# Reading the interface of a minibinder for an Immunity protein 63 domain

The starting design is an 86-residue helical minibinder that rests its first and third helices against the target, an Immunity protein 63 domain-containing protein.

Target sequence: MIDINKFKKNGISDSEIQDVLSIKPEDFTIIKLISPCIIHDEIVIGYDCTYPIIVKLEGIFIHEEHNYRFVNSNTMSFLNCLAKYSEYCSNIVNYENNDELFILKIVKNYIEEMKNYDPKAFSNAQCYWAIIAQQMIDGNL

Starting binder: RRRRRRKVGIDRYVKILLRELLDDLEERRDELSDEELDEILEDFFEFVSEMVDDSGVRNPKRRRKIKEEARRHLKRMARLIKEAIQ

The predicted pose of the binder on its target:
Amino acid sequence: MIDINKFKKNGISDSEIQDVLSIKPEDFTIIKLISPCIIHDEIVIGYDCTYPIIVKLEGIFIHEEHNYRFVNSNTMSFLNCLAKYSEYCSNIVNYENNDELFILKIVKNYIEEMKNYDPKAFSNAQCYWAIIAQQMIDGNL
Amino acid sequence: RRRRRRKVGIDRYVKILLRELLDDLEERRDELSDEELDEILEDFFEFVSEMVDDSGVRNPKRRRKIKEEARRHLKRMARLIKEAIQ
């Protein structure tokens, strides 16, 4: 059972704590959500392969080796972007026989929906979702 | 104009396989010695390396980058699983 006082010690608002505690384990395409837990004084809510996704006062970050990369402004924005990306992954394979300009338009529409959930998540090229968005445009993801 | 077909990319596919491997290893960690774990991880890297080489990605720097990312995750898996067994 997660001690809610450890969440408050990290400065996280009551509203954000409720959103974090609502997370259920679930496998998405690139991210595995877990029941939230504290690991080395960090609130971990999931993993991108081996890199933990953590909740901080400043937002949602991914801990990649020796640095933290910004993911989303808050937990609900993260969950919304993740769900939309998963929808993209499921649907984009249905268009593989379409011309490239049509596919690109569809890809950009998914990216715009994700931006609408959290514009800050795309505020510079080094943000987690901005990197993924460029890979979607390039045809890599 | 058209250089690559749009489909699930090798980067994404490699990450899916790595995640599946991690789940399998965590489930089996009480059954594995450190040597068995290292052997599985090395065999998996060889498998992924061949897959990347066969993937149609023509740029050798990009193939190397995908393999390097996979290797980093595999090393991290080894640390996480060995620490849990301790």

All structures and binding outcomes here are computed predictions, with no measurements behind them.

On binder helix 1, R12 lies against target T29 and C89, K15 forms a salt bridge with target D48, and L18 meets target C49. R19 hydrogen-bonds to the backbone of target F28 and T29, while D23 pairs with target K32 near the like-charged target D27. On helix 3, H73, R76 and M77 gather around target T50.

Each trial edits the template, meaning the best design so far. Residues belong to the binder unless marked as the target's.

## The two contact helices

How does R19K+D23N+R79L compare with the starting design? It is predicted to bind better, and becomes the template. K19 trades arginine's bonds to the target backbone for a salt bridge with target D27. Neutral N23 still engages target K32, now by a hydrogen bond, and presumably relieves repulsion from target D27. L79 gives up a faint contact with target E65, while I10, D11 and R12 gain backbone-to-backbone hydrogen bonds with target N140. No single edit can take the credit.

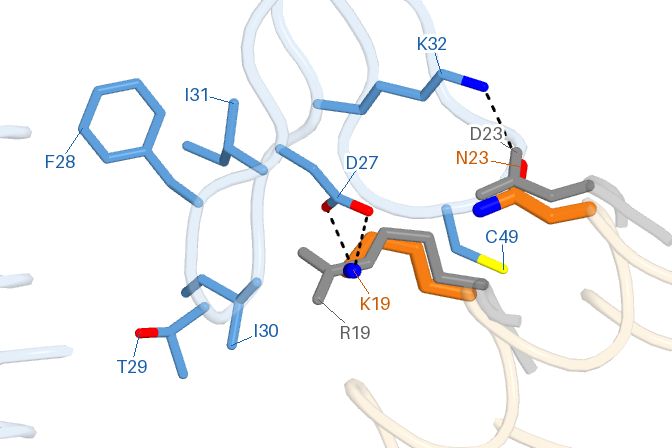
R19K+D23N beside target D27, F28, T29 and K32, with old side chains gray, new ones orange and target residues blue. Here and below, any dashes link polar atoms that lie close in one sampled model; some don't hold up in repeat predictions, and the text doesn't count them.

How would N23A+E69M+R76E change the interaction? It is predicted to weaken it greatly, leaving no reliable pose. In the template, N23 bonds to target K32, E69 grazes target Y51, and R76 lies against target T50 and Y51, hydrogen-bonding to the threonine's backbone and side chain. Neither alanine nor glutamate offers a side-chain donor, which may explain the loss.

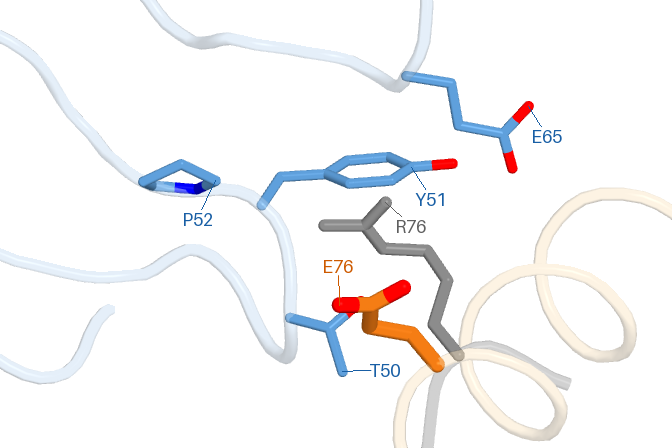
R76E near target T50, Y51, P52 and E65.

Would you expect R72A+R76P to loosen the binder's hold? Yes, the modelled hold loosens, and the binder's placement becomes uncertain. R72 only brushes target Y51 and E65, so suspicion falls more on P76, which cannot reproduce arginine's bonds to target T50 and may distort helix 3.

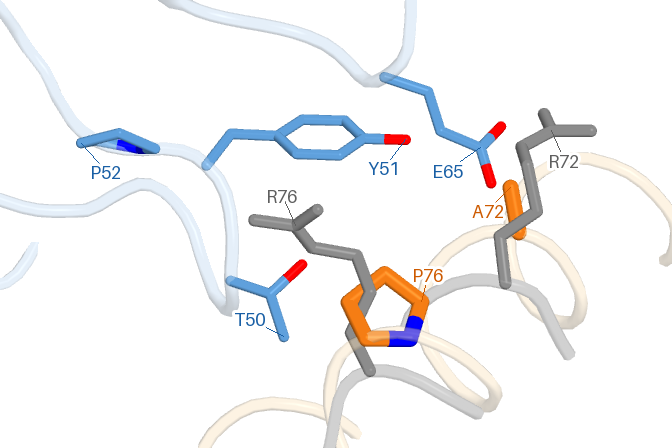
R72A+R76P near target T50, Y51 and E65.

## The N-terminal loop and helix 1

Is R2K worth making? Not for binding, where little change is expected, so the template keeps R2. That arginine has no lasting partner, whereas lysine rests against target D99. The charge is the same, and the added contact apparently counts for little.

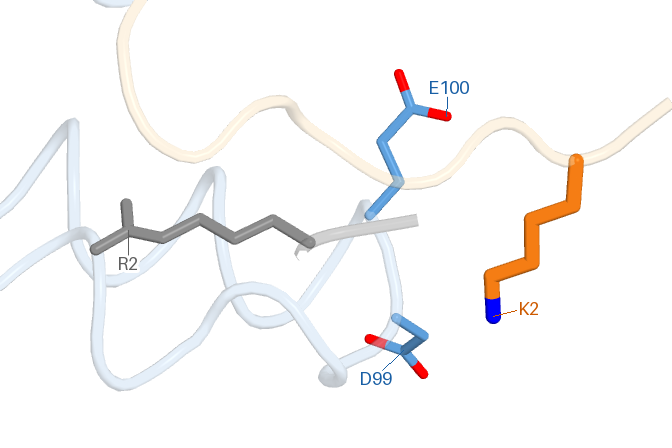
R2K near target D99 and E100, with the old binder overlaid on the new pose.

What does L18H+L22Y+R62E do to binding? It sharply weakens predicted binding, and no convincing pose remains. The original contacts are all light: L18 with target C49, L22 with target C49 and T50, and R62 with target N140. These alone hardly explain the drop. Polar rings may fit poorly in place of the leucines, or the charge reversal may be costly.

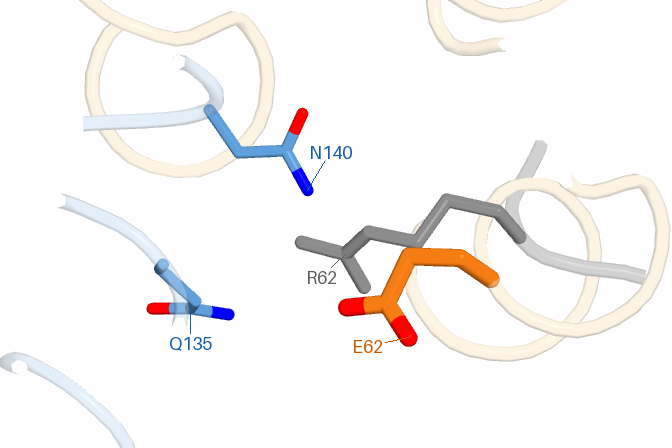
R62E near target Q135 and N140.

How does R2Q+I16P+L18V fare against the template? It is predicted to bind far worse, with no dependable placement. R2 has no steady contact to lose, but I16 sits against target T29 and L18 skims target C49. Proline lacks the backbone NH that a helix relies on, and valine favors helices less than leucine, so helix 1 may be disrupted.

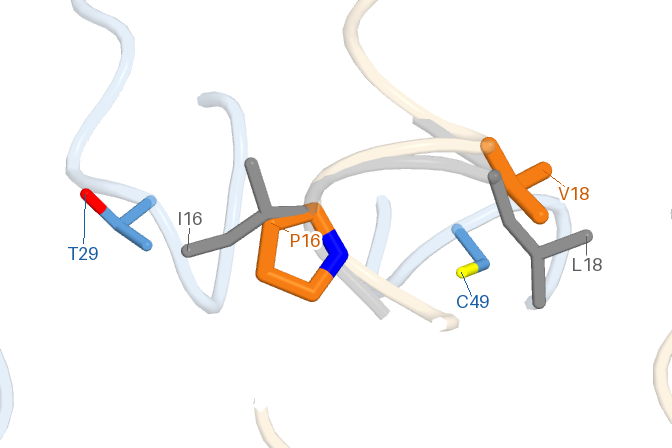
I16P+L18V beside target T29 and C49.

How would I10L+D11A change the interaction? The prediction is about the same, and the template stands. L10 loses the backbone bond that I10 makes with target N140. A11 drops aspartate's contacts with target Q135 but keeps its backbone bond to target N140 and its packing against target N140 and L141. The aspartate side chain therefore seems dispensable here.

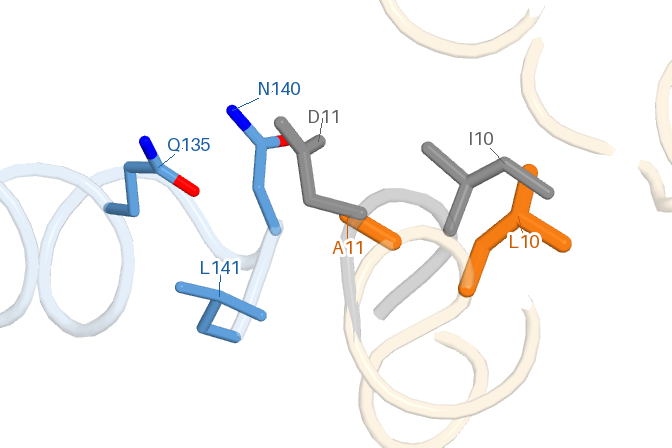
I10L+D11A beside target Q135, N140 and L141.

## Around target T50, K32 and the target's C-terminus

Would you expect E69I+R76T+M77H to loosen the hold? Yes, it loosens greatly in the prediction, which settles on no clear pose. In the template, E69 lightly touches target Y51, as M77 does target C49 and T50. R76 has more to lose, and threonine is probably too short to reach its partners, though the other edits may contribute.

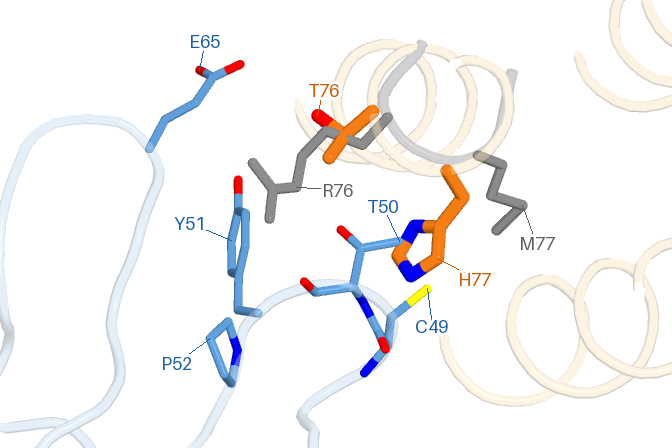
R76T+M77H near target C49, T50 and Y51, with the variant overlaid on the earlier pose.

Is V8G worth making? Probably, yes: a gain in binding is predicted, and G8 joins the template. Valine makes no steady contact, while glycine lightly meets target G139, N140 and L141. R12 gains a hydrogen bond to the backbone of target L141, and E26 a salt bridge with target K32. Meanwhile I10 loses its backbone bond to target N140, and D11 leaves target Q135. Glycine's small size and flexibility may let the loop settle against the end of the target chain.

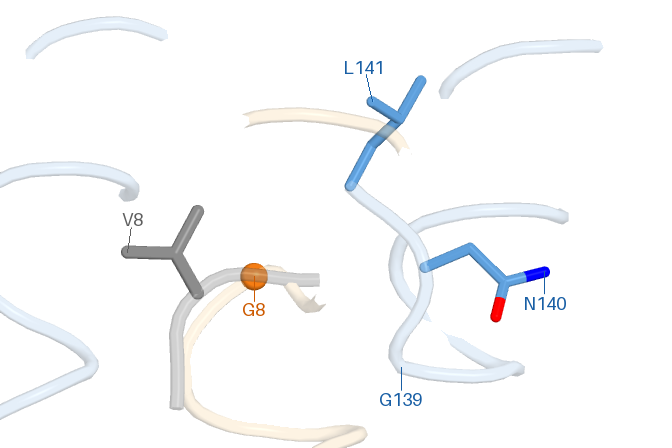
V8G beside target G139, N140 and L141.

What does R5V+E26Q+R76F do to binding? Computed binding falls steeply, and the pose is unresolved. R5 has no regular partner, but E26Q removes the charge that pairs with target K32. Phenylalanine could in principle pack against target Y51, yet it cannot supply R76's hydrogen bonds to target T50. Either loss could matter.

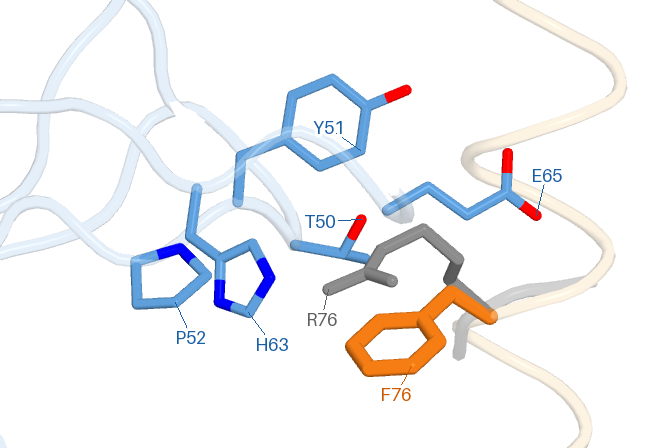
R76F near target T50, Y51, H63 and E65.

How does N23Y+E83S measure up to the template? It is predicted to bind less well. Y23 leans on target K32 in place of asparagine's hydrogen bond, and E26 loses its salt bridge to that lysine. Position 83 has no steady contact either way, so the likelier cause is a bulky ring displacing polar partners.

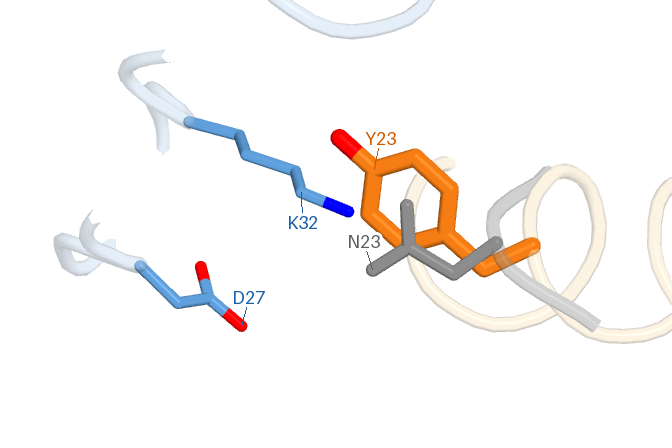
N23Y beside target D27 and K32.

How would D11I+K15E+R76P change the interaction? It is expected to weaken it severely, with no trustworthy pose. In the template, D11 rests on target N140, and K15 lies along target I30 while pairing with target D48. E15 would face that aspartate with a like charge, and proline again removes R76's bonds to target T50. Both are plausible causes.

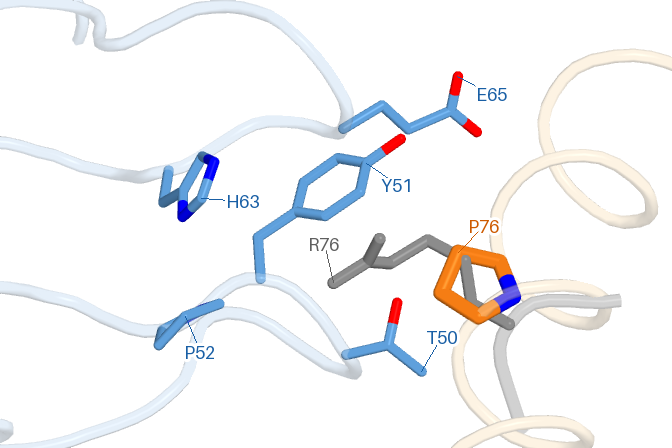
R76P near target T50, Y51 and E65, with the variant overlaid on the earlier pose.

## The N-terminal loop and helix 3

Would you expect R4L+K7A to loosen the hold? No, the modelled hold tightens, and both edits enter the template. Neither old residue has a steady contact, nor does L4, but the binder shifts and A7's backbone bonds to target Y85. R6 now lies against target I92 and hydrogen-bonds to target N140. R12 moves from target T29 and C89 to target I30, and D11 leaves target N140. The benefit may come indirectly, from repositioning a less positively charged loop.

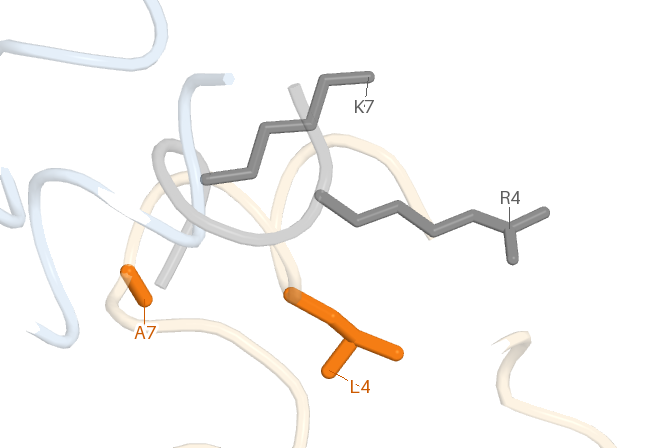
R4L+K7A, with the old binder overlaid on the new pose and no target residue close enough to draw.

Is D34E+L80M+Q86P worth making? Probably, yes: predicted binding improves, and all three edits carry forward. M80 sits against target T50 as leucine does, positions 34 and 86 have no steady contact before or after, and R12 loses a hydrogen bond to target Q135. Flexible methionine might fit better, but the contacts do not explain the gain.

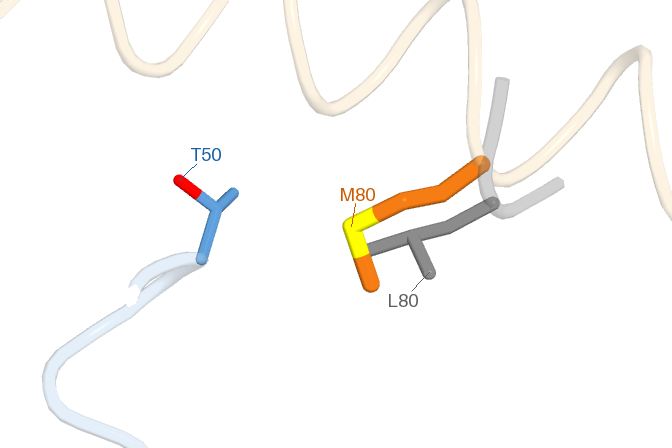
L80M beside target T50.

What does R62Y do to binding? It weakens predicted binding, so the template keeps R62. Arginine hydrogen-bonds to the backbone of target G139 and L141, whereas tyrosine finds no lasting partner. R6 also loses its packing against target I103, although R12 regains its bond to target Q135. This lone edit suggests that the target's C-terminal backbone oxygens suit a long, positively charged donor.

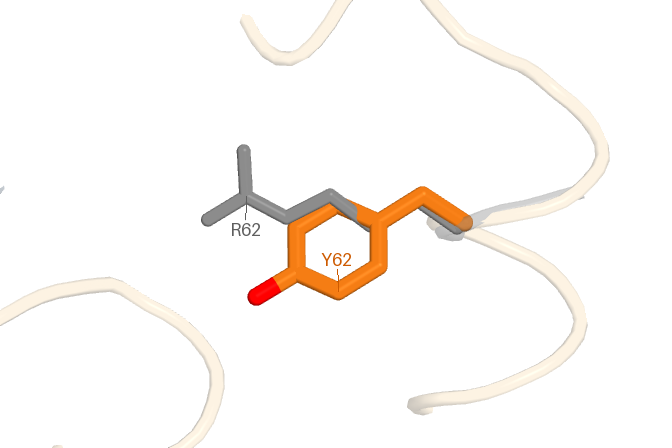
R62Y, with the old binder overlaid on the new pose and no target residue close enough to draw.

How does R6D+D11E+R72D compare with the template? It is expected to bind far worse, and is not kept. R6 lies against target I103 and L104, bonds through its backbone to target Y88, and reaches the backbone of target I137. In the shifted pose, D6 merely grazes target G139. E11 stays on target Q135, and K15 gains packing against target D48. D72 turns light contacts with target Y51 and E65 into closer ones, bonding to the tyrosine but bringing like charges together. That repulsion and the loss of R6's contacts plausibly outweigh the additions.

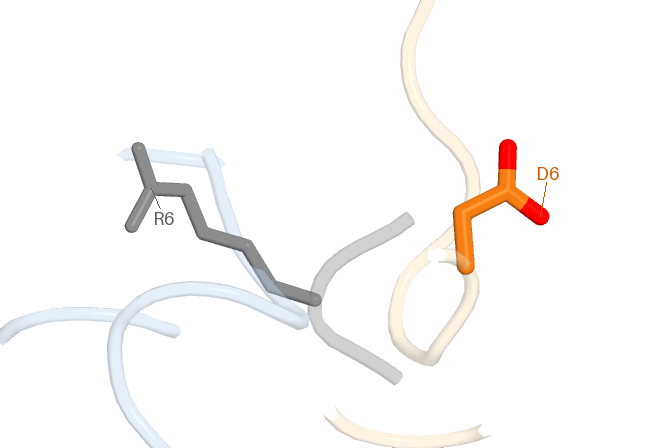
R6D, with the old binder overlaid on the new pose and no target residue close enough to draw.

## What this target wants from a binder

The best design carries R4L+K7A+V8G+R19K+D23N+D34E+R79L+L80M+Q86P. It is predicted to bind far better than the start, with a confidently modelled interface.

Final binder: RRRLRRAGGIDRYVKILLKELLNDLEERRDELSEEELDEILEDFFEFVSEMVDDSGVRNPKRRRKIKEEARRHLKRMALMIKEAIP

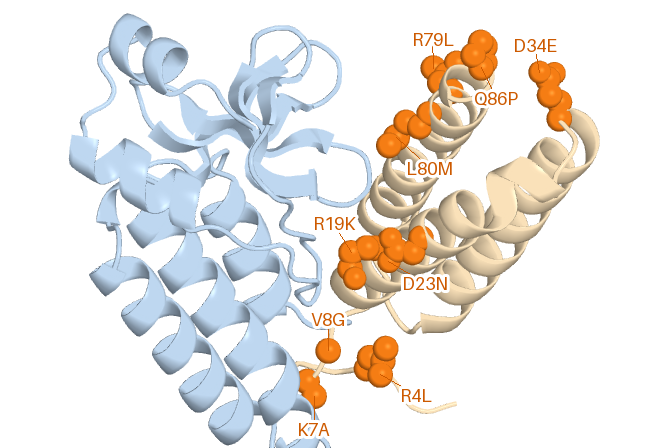
The whole final complex, with the target pale blue, the binder pale orange and side chains that differ from the start as orange spheres.

On helix 1, the predictions favor complementary polar groups: K15 for target D48, K19 for target D27, and a compact, neutral N23 for target K32. R12 and I16 add packing against target T29.

On helix 3, they favor hydrogen-bonding H73 and R76 at target T50, flanked by nonpolar M77 and M80, with R62 donating to the target's C-terminal backbone. Every variant that replaces R76 is predicted to fare worse, although none changes it alone.

In the N-terminal loop, the predictions favor glycine at position 8 and the L4/A7 pair, with R6 reaching target I103, L104 and I137. They disfavor variants with prolines in the contact helices, acids at positions 6, 15, 62 or 76, or aromatic rings replacing the donors at 23, 62 or 76. Among these warnings, only R62Y rests on an isolated edit.